# Reshaping an antibody interface against a Bacillota UPF0342 protein

The starting design is an antibody Fv that sits against a mostly helical face of its target, the UPF0342 protein GX532_01655 from Bacillota.

Target sequence: MIYDQAHKLARAIRASSEYRDLKAAQKQLEKNEESQKVLHDFQAKQFEIQTLQMLGQEVSLEKKEEFEKMSEVLQFHPTVQDYLQAEYRMIKIMGDIQKIITDALGLDRFEVEE

Starting design: VH: QVQLQQSDAELVKPGASVKISCKASGYYFDGDSVHWAKQKPEQGLEWIGYIRFYDGKTKYNEKFKGKATLTADKSSSTAYMQLNSLTSEDSAVYFCKRSSTPHWGQGTTLTVSS VL: DIQMTQSPASLSVSVGETVTITCRASENIDDELAWYQQKQGKSPQLLVYAADKLMDGVPSRFSGSGSGTQYSLKINSLQSEDFGSYYCQHYDGGIRTFGGGTRLEIK

In silico complex, binder last:
């Protein structure tokens, strides 16, 4: 029933080029500990910034400069860039699927806040 | 990968202004910036300045203050460079580069001719 | 304002030779230096950052060295695909300064 269709959807996602690209990028990233640290530090700072924005708080000049500095380091780590790109494409697909479901159910107006 | 697409070549008259665009595709984040550089035929690269998407912060090479104005539209991930009071000395190829990737735009050729 | 002086301005060499390009900063830049390669009609490509660290995929025949105000890019056993222009670049925060460039011609 509903769960049979969910399993079919999961198989389709797993067969996608977006999923294959993400797994390939993960494998390349696993080969380089420096790049793993760069990714981890970047994502931690990104999460901090996003959390402040979700709380409606201003991001200080100091945090903007820290994030800019970490962002500049990414140019030297192409495996981190590949991972972030692949992750973004997967997040976009998952968001598109969620939107299809919420539109069909008429639930999207509960997502409008702020 | 991440691709930077610059606007098409321009042929303009002395004294006019021109606005060159640089659209980033793929993953984008607030800490990213776009740098601009100028290259005249058979000459080297000159850094013009940069703009941070996050808040529009700019820095300029002193040589280009008053000549170039950098703006950005973060919703479309597009940076712009306006060049004012054009002379034949402004005829060059202009490049953009995201701070977070090693990749440059393809270049926009500007020809200033009477 | 930091000035970057790059030499030589041009160089003609044969495949298999070793080439050294130098870049001098007007003051100490603490290894905040990159080297770019630019082939004719193409955008610049990053080779070296932090004075001596190679980008992934750059052949090991390329090496960067130096400190303080004096920096070099060395190409061992030059290959035909190495011809083009080379630029050093100082980077500090959001500021960038290029050297004058070196045109490498291969016979």
């Amino acid at each position: 029933m509903i769960y049979d269709q969910a399993h079919k959807l999961a198989r389709a996602i797993r067969a996608s080029s977006e999923y294959r690209d993400l797994k390939a990028a993960q494998k390349q990233l696993e080969k380089n500990e420096e790049s793993q640290k760069v990714l981890h530090d970047f994502q931690a700072k990104q999460f901090e910034i996003q959390t402040l924005q979700m709380l409606g708080q201003e991001v200080s000049l100091e945090k903007k400069e820290e994030f800019e500095k970490m962002s500049e380091v990414l140019q030297f780590h192409p495996t981190v860039q590949d991972y972030l790109q692949a992750e973004y494409r997967m997040i976009k697909i998952m968001g598109d699927i969620q939107k299809i479901i919420t539109d069909a159910l008429g639930l999207d107006r509960f997502e409008v806040e702020e | 990968q991440v691709q930077l697409q610059q606007s098409d070549a321009e042929l303009v008259k002395p004294g006019a202004s021109v606005k060159i665009s640089c659209k980033a595709s793929g993953y984008y984040f607030d800490g990213d910036s776009v740098h601009w550089a100028k290259q005249k035929p058979e000459q080297g690269l000159e850094w013009i300045g940069y703009i941070r998407f996050y808040d529009g912060k700019t820095k300029y090479n002193e040589k280009f203050k008053g000549k170039a104005t950098l703006t950005a539209d973060k919703s479309s991930s597009t940076a712009y460079m306006q060049l004012n009071s054009l002379t034949s000395e402004d005829s060059a190829v202009y490049f953009c580069k995201r701070s977070s990737t090693p990749h440059w735009g393809q270049g926009t050729t500007l020809t200033v001719s009477s | 304002d930091i000035q970057m002086t790059q030499s030589p301005a041009s160089l003609s060499v044969s495949v298999g030779e070793t080439v050294t390009i130098t870049c001098r900063a007007s003051e100490n830049i603490d290894d905040e230096l990159a080297w770019y390669q630019q082939k004719q009609g193409k955008s610049p490509q990053l080779l070296v950052y932090a004075a001596d660290k190679l980008m992934d995929g750059v052949p090991s025949r390329f090496s960067g060295s130096g400190s303080g105000t004096q920096y070099s890019l060395k190409i061992n056993s030059l290959q035909s695909e190495d011809f083009g222009s080379y630029y050093c670049q100082h980077y500090d925060g959001g500021i960038r300064t290029f050297g004058g460039g070196t045109r490498l011609e291969i016979k």

Numbering runs sequentially along each chain. Nothing here is measured in a lab: structures and outcomes alike are computed predictions.

Heavy-chain F29 rests against target F42, F67, S71 and L74, while CDR-H2 pairs charges with target K64, E65 and E68. CDR-H3 lies along target L74, Q75 and Q81. Light-chain L46, Y49, M55 and Y91 surround target F76, and light-chain R96 forms a salt bridge with target E72.

## 1. Heavy-chain Y27L, G31R and Y54I

Heavy-chain Y27 hydrogen-bonds to target Q46 and Q85 and touches Y88. Heavy-chain G31 grazes target F67, E68 and S71, and heavy-chain Y54 meets target V59 and K64. If Y27L, G31R and Y54I were made, binding would probably be compromised.

The arginine hydrogen-bonds to target Q53, but the leucine keeps neither bond and the isoleucine makes little contact. Giving up two tyrosines may cost more than the arginine returns. The starting design remains the running best.

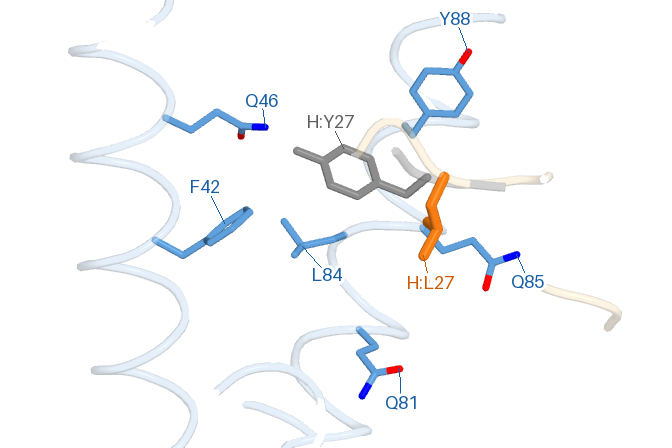
Heavy-chain Y27L near target Q46, Q85 and Y88, with the old side chain gray, the new one orange and target residues blue. Dashes in these pictures mark polar contacts in a single prediction; only those that persist from model to model count as bonds in the text.

## 2. Heavy-chain S33N

Heavy-chain S33 hydrogen-bonds to target E68. Against the running best, S33N is predicted to leave binding about the same.

Asparagine keeps the bond and adds some contact with that glutamate. Either small hydrogen-bond donor seems adequate, and serine stays.

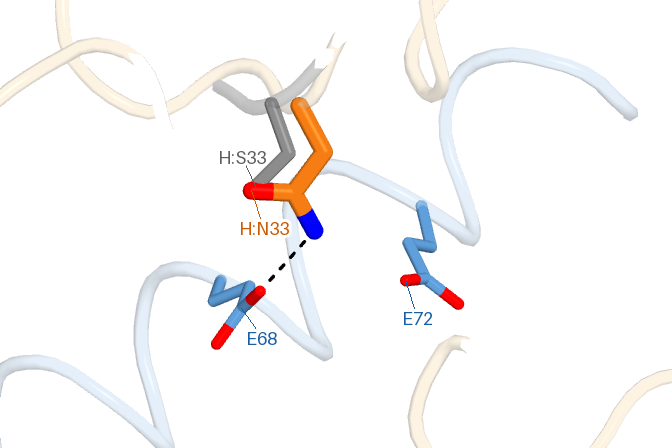
Heavy-chain S33N beside target E68 and E72.

## 3. Heavy-chain G26H with light-chain Y49W and M55Y

Heavy-chain G26 brushes target Q85 and Y88, while light-chain Y49 and M55 touch target F76. With G26H, Y49W and M55Y, predicted binding is essentially unaffected.

The histidine hardly engages. Both new light-chain rings retain target F76, the tryptophan adding H77 and the tyrosine P78. This patch may already be covered well enough, and none of the substitutions is kept.

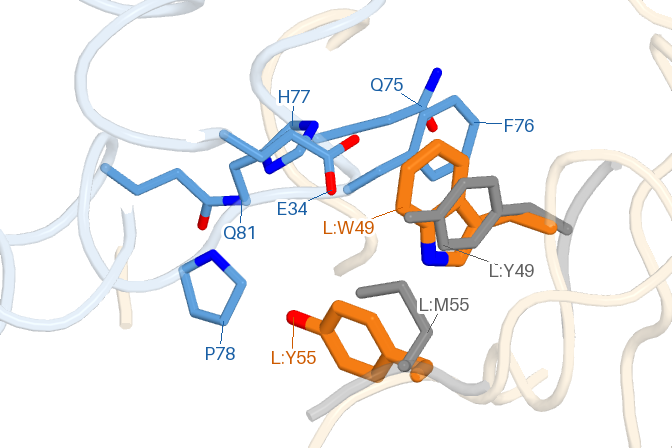
Light-chain M55Y and Y49W around target F76, H77 and P78.

## 4. Heavy-chain F29Y, G31Y and P102Q

Heavy-chain F29 occupies the patch around target F42 and L74, heavy-chain G31 only skims target F67, E68 and S71, and heavy-chain P102 touches target Q75. If F29Y, G31Y and P102Q were made, binding would probably improve.

Heavy-chain Y29 contacts target F42, L74 and L84, and the new glutamine hydrogen-bonds to target Q81. Heavy-chain Y31 lies against target K64, F67 and E68, plausibly filling space that glycine leaves empty. The credit cannot be divided, and all three enter the running best.

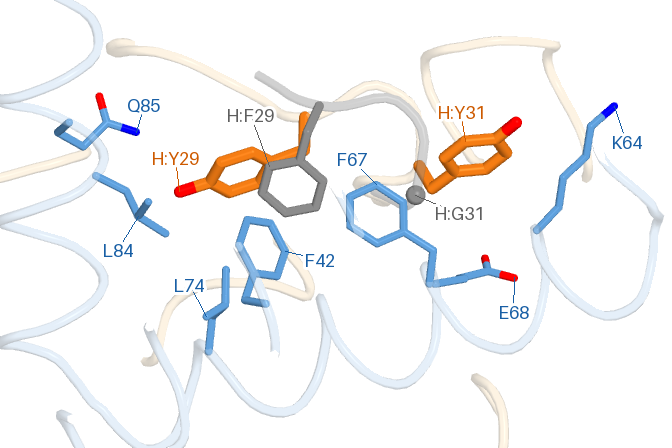
Heavy-chain F29Y and G31Y among target F42, K64, F67, E68, L74 and L84.

## 5. Heavy-chain Y27W, K97L and Q102F

Heavy-chain Y27 touches target Y88 and bonds through its backbone to Q85. Heavy-chain K97 and Q102 hydrogen-bond to target Q75 and Q81, respectively. Against the running best, Y27W, K97L and Q102F are predicted to make a much poorer binder.

The candidate cannot be placed reliably on the target, so its contacts are unknown. Leucine and phenylalanine side chains cannot hydrogen-bond to glutamines, which may contribute. The set is discarded.

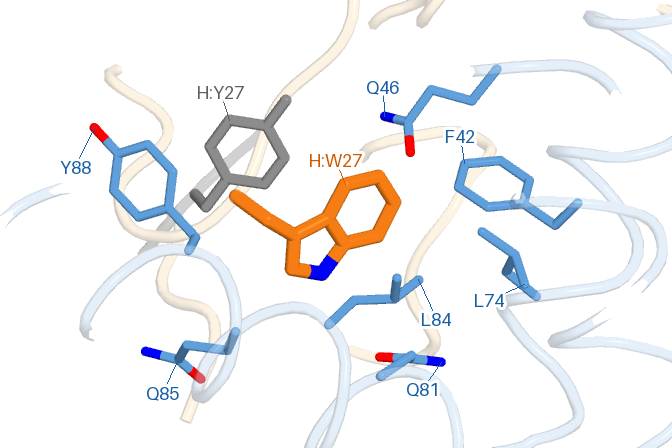
Heavy-chain Y27W with target Q46, Q85 and Y88.

## 6. Heavy-chain G26D, S99T and T101L

Heavy-chain G26 grazes target Q85, heavy-chain S99 skims target S71, E72 and Q75, and heavy-chain T101 touches target Q81. With G26D, S99T and T101L, predicted binding improves.

The aspartate meets target Y88 and forms salt bridges with R89 and K92. The threonine settles against target S71 and E72, and the leucine retains Q81. Heavy-chain Y27 trades its earlier contacts for target Q81. Charge pairing is a likely contributor, though not isolated here, and all three are carried forward.

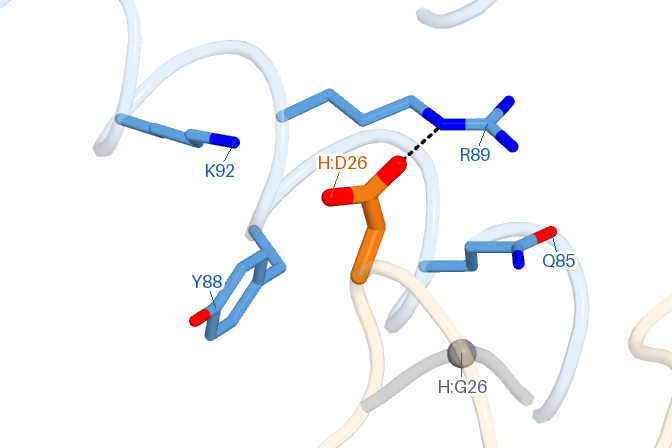
Heavy-chain G26D near target Y88, R89 and K92.

## 7. Light-chain G93I

Light-chain G93, in CDR-L3, makes only glancing contact with target E72. If G93I were made, binding would probably be improved.

Isoleucine lies against target E68 and K69. Although charged at their tips, both have nonpolar stems that a branched hydrocarbon can cover, which may explain the gain. Hydrogen bonds also appear from heavy-chain Y50 to target E68 and from the heavy-chain V2 backbone to target D82. This candidate becomes the running best.

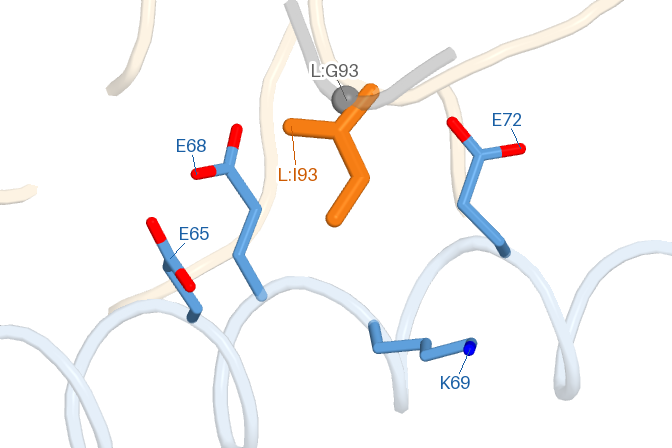
Light-chain G93I beside target E68, K69 and E72.

## 8. Heavy-chain Y31F, Y54E and S100E

Heavy-chain Y31 now contacts target I49, K64 and F67, and heavy-chain Y54 also touches target K64. Heavy-chain S100 sits against target S71 and L74, with backbone bonds to Q75 and Q81. Against the running best, Y31F, Y54E and S100E are predicted to give a far poorer binder.

The phenylalanine keeps its neighbors, and heavy-chain E54 gains a salt bridge with target K64. Heavy-chain E100 bonds to target S71 but loses Q81 and approaches F42, where burying a charge could be costly. The heavy-chain N-terminus also releases target D82. Nothing is kept.

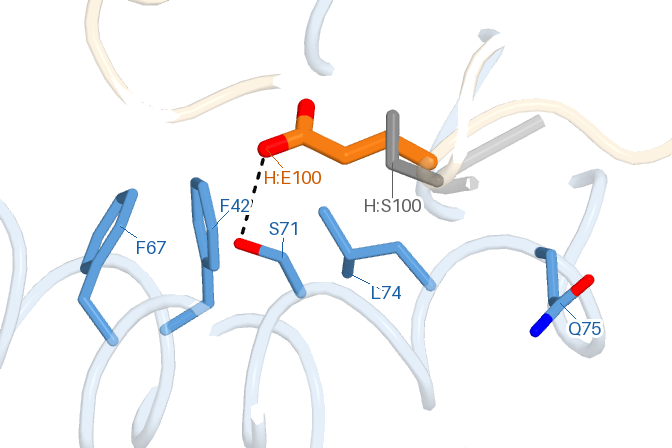
Heavy-chain S100E among target F42, S71, L74 and Q75.

## 9. Heavy-chain Y29D

Heavy-chain Y29 now touches target F42, Q46, I49, F67, M70 and S71, and hydrogen-bonds to the F67 backbone. With Y29D, predicted binding suffers.

Aspartate retains only target F42 and a hydrogen bond to S71. A short, charged side chain probably leaves this largely hydrophobic pocket underfilled, so tyrosine stays.

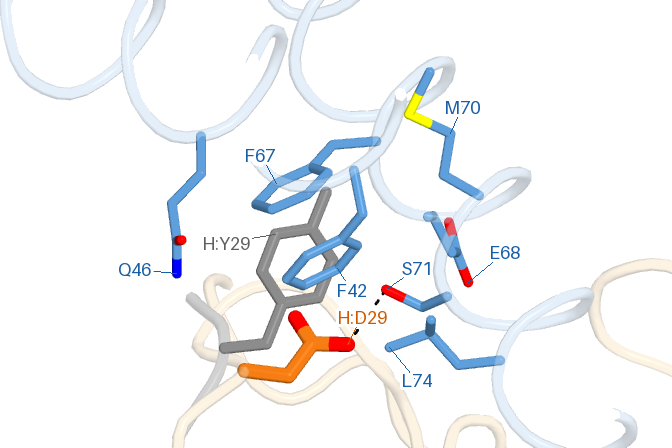
Heavy-chain Y29D among target F42, F67, M70 and S71.

## 10. Heavy-chain D26Y

Heavy-chain D26 rests against target Y88 and R89, forming a salt bridge with the latter. If D26Y were made, binding would probably be weakened.

The tyrosine lies against target L84 and Q85 instead, and heavy-chain V2 and Y27 lose target Q81. The ring apparently cannot make up for the missing charge pair, and aspartate is retained.

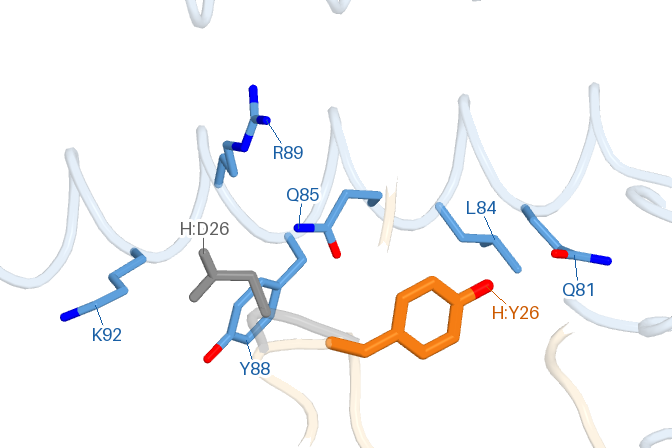
Heavy-chain D26Y near target L84, Q85, Y88 and R89.

## 11. Heavy-chain D26E

D26E lengthens by one carbon the heavy-chain side chain that meets target Y88 and R89. Against the running best, it is predicted to yield a poorer binder.

The salt bridge survives, but contact with target Y88 fades and the heavy-chain N-terminus loses its bonds to target D82. Charge alone seems insufficient, and the shorter aspartate may seat the loop better. It stays.

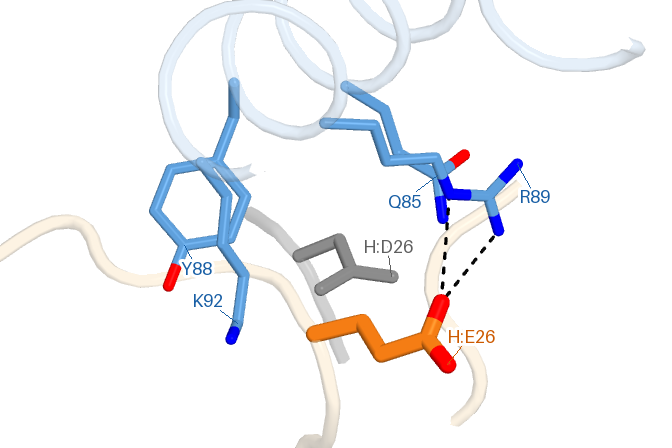
Heavy-chain D26E beside target Y88 and R89.

## 12. Heavy-chain D26V, Y31I and Q102A

Heavy-chain D26 pairs with target R89, heavy-chain Y31 covers target I49, K64 and F67, and the heavy-chain Q102 backbone bonds to target Q81. With D26V, Y31I and Q102A, predicted binding suffers badly.

Valine and alanine scarcely reach the target, and isoleucine contacts target F42 and F67 instead of the former trio. Heavy-chain R52 also nears the like-charged target K64. These setbacks probably add up, and the candidate is dropped.

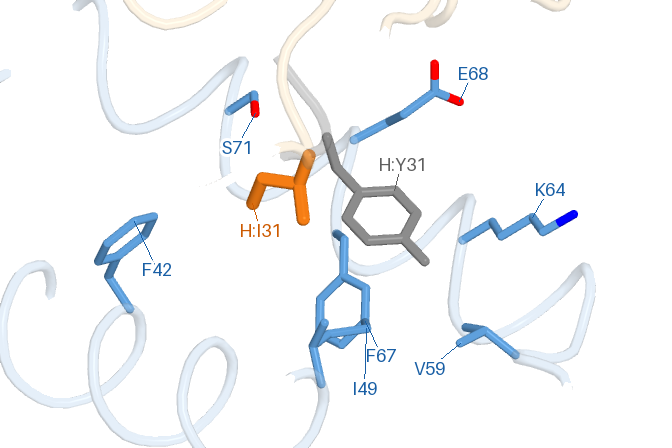
Heavy-chain Y31I among target F42, I49, K64 and F67.

## 13. Heavy-chain Y27V, Y29M and Y50R

Heavy-chain Y27 touches target Q81, heavy-chain Y29 fills the pocket by target F42 and F67, and heavy-chain Y50 hydrogen-bonds to target E68. If Y27V, Y29M and Y50R were made, binding would probably be compromised.

The arginine forms a salt bridge with target E68, but the valine only brushes target Y88 and the methionine finds no stable contact. The vacated pocket is a plausible cause, though not isolated. All three tyrosines remain.

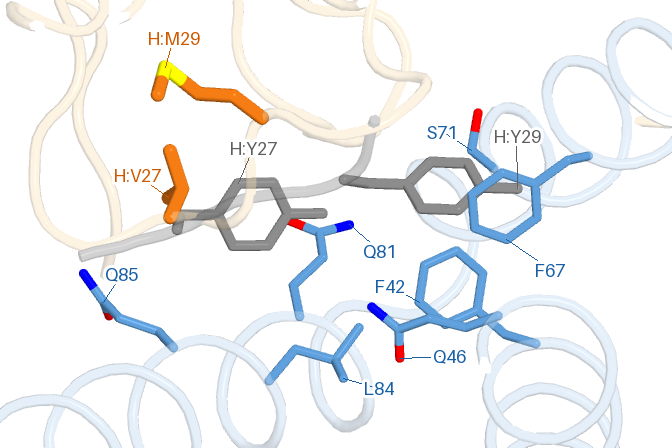
Heavy-chain Y29M and Y27V near target F42, F67 and Q81.

## 14. Heavy-chain Y31N

Heavy-chain Y31 spans target I49, K64 and F67. Against the running best, Y31N is predicted to leave a weaker binder.

Asparagine reaches only target F67, and neighboring heavy-chain Y29 loses target Q46. This single substitution suggests that the broad ring supplies useful coverage, and tyrosine is kept.

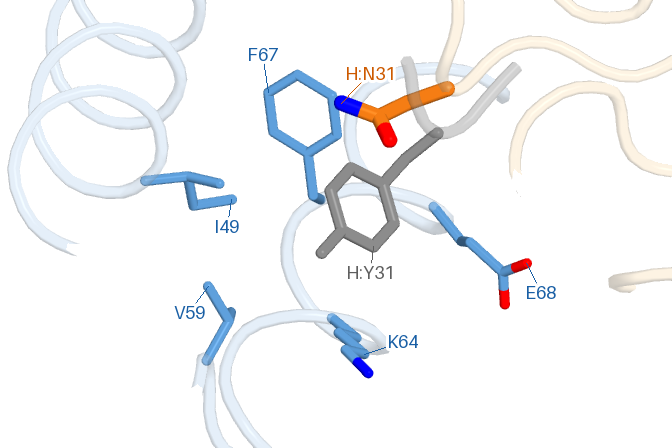
Heavy-chain Y31N beside target I49, K64 and F67.

## 15. Heavy-chain S100Y

Heavy-chain S100 touches target S71 and L74 and bonds through its backbone to Q75 and Q81. With S100Y, predicted binding declines.

Tyrosine preserves all these contacts, so they do not explain the result. Farther away, heavy-chain V2 and S25 lose backbone bonds to the target, perhaps reflecting a shifted fit. Serine stays.

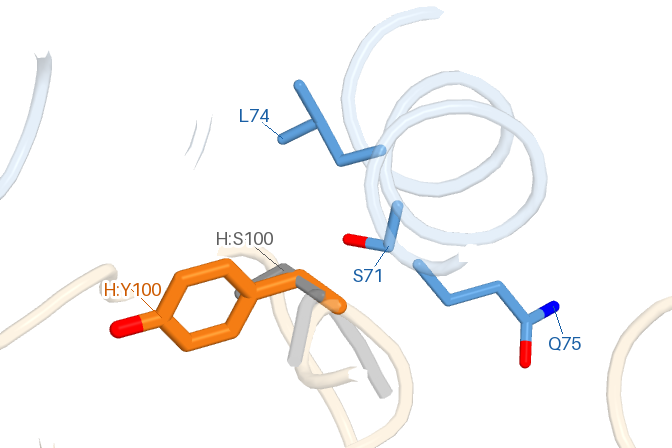
Heavy-chain S100Y against target S71, L74 and Q75.

## 16. Heavy-chain D26N and S100D with light-chain Y49K

Heavy-chain D26 pairs with target R89, heavy-chain S100 adjoins target L74, and light-chain Y49 touches target F76. If D26N, S100D and Y49K were made, binding would probably be severely compromised.

No dependable arrangement of the complex emerges. Removing a salt bridge while placing charges beside two hydrophobic residues could explain this, but the effects cannot be separated. The running best stands.

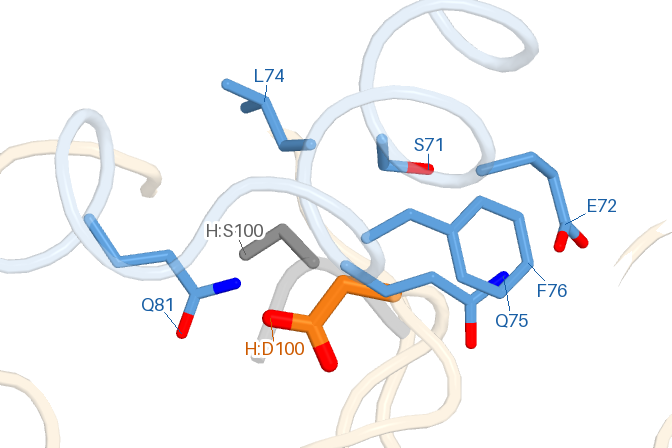
Heavy-chain S100D, laid onto the earlier design's pose, near target S71, L74 and Q75.

## 17. Heavy-chain D26E and S100A with light-chain I93Q

Heavy-chain D26 meets target Y88 and R89, heavy-chain S100 bonds to target Q75 and Q81, and light-chain I93 covers target E68 and K69. Against the running best, D26E, S100A and I93Q are predicted to make a poorer binder.

The glutamate keeps both partners, but the alanine loses the bond to target Q81 and the glutamine merely grazes target K69. Since D26E is unfavorable alone, the others' share is uncertain. None is adopted.

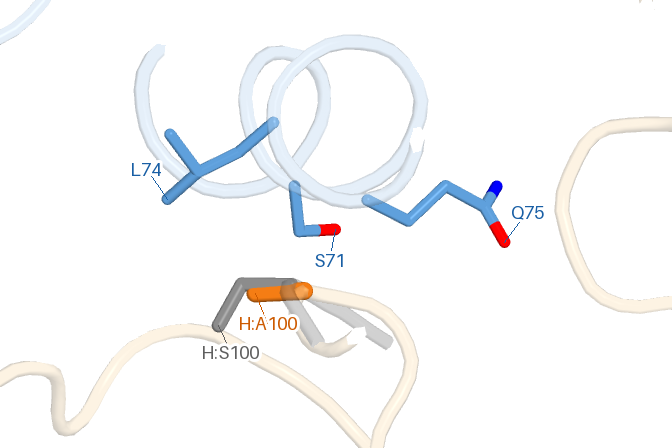
Heavy-chain S100A beside target S71, L74 and Q75.

## The overall best design

Candidate 7 is the overall best, with a confidently modelled interface and predicted binding far better than at the start. It carries heavy-chain G26D, F29Y, G31Y, S99T, T101L and P102Q, plus light-chain G93I.

Final design: VH: QVQLQQSDAELVKPGASVKISCKASDYYYDYDSVHWAKQKPEQGLEWIGYIRFYDGKTKYNEKFKGKATLTADKSSSTAYMQLNSLTSEDSAVYFCKRTSLQHWGQGTTLTVSS VL: DIQMTQSPASLSVSVGETVTITCRASENIDDELAWYQQKQGKSPQLLVYAADKLMDGVPSRFSGSGSGTQYSLKINSLQSEDFGSYYCQHYDIGIRTFGGGTRLEIK

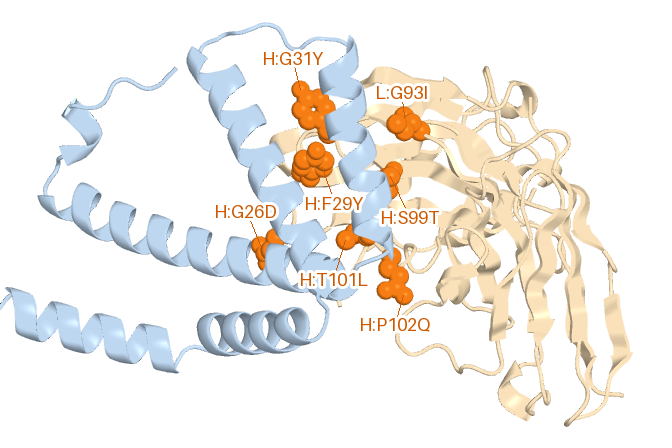
The whole final complex, with the target pale blue, the binder pale orange and side chains that differ from the start as orange spheres.

## What this target wants from a binder

The predictions favor tyrosines at heavy-chain 29 and 31, covering the hydrophobic surface around target F42, I49 and F67. At heavy-chain 26 they favor aspartate facing target R89, even over glutamate. At light-chain 93 they favor isoleucine against target E68 and K69, the only gain traced to a single substitution.

The favored design also keeps serine at heavy-chain 100, with backbone bonds to target Q75 and Q81, and heavy-chain K97 bonding to target Q75. Heavy-chain Y50 and R52 engage target E68, light-chain R96 pairs with target E72, and nonpolar or aromatic light-chain residues enclose target F76.

The predictions disfavor small polar replacements for heavy-chain Y29 or Y31 and a bulky ring at heavy-chain 26 or 100. Acids at heavy-chain 100 also look risky, although they appear only in combinations. A new salt bridge is no guarantee of better predicted binding, particularly when aromatic coverage or backbone bonds are lost along the way.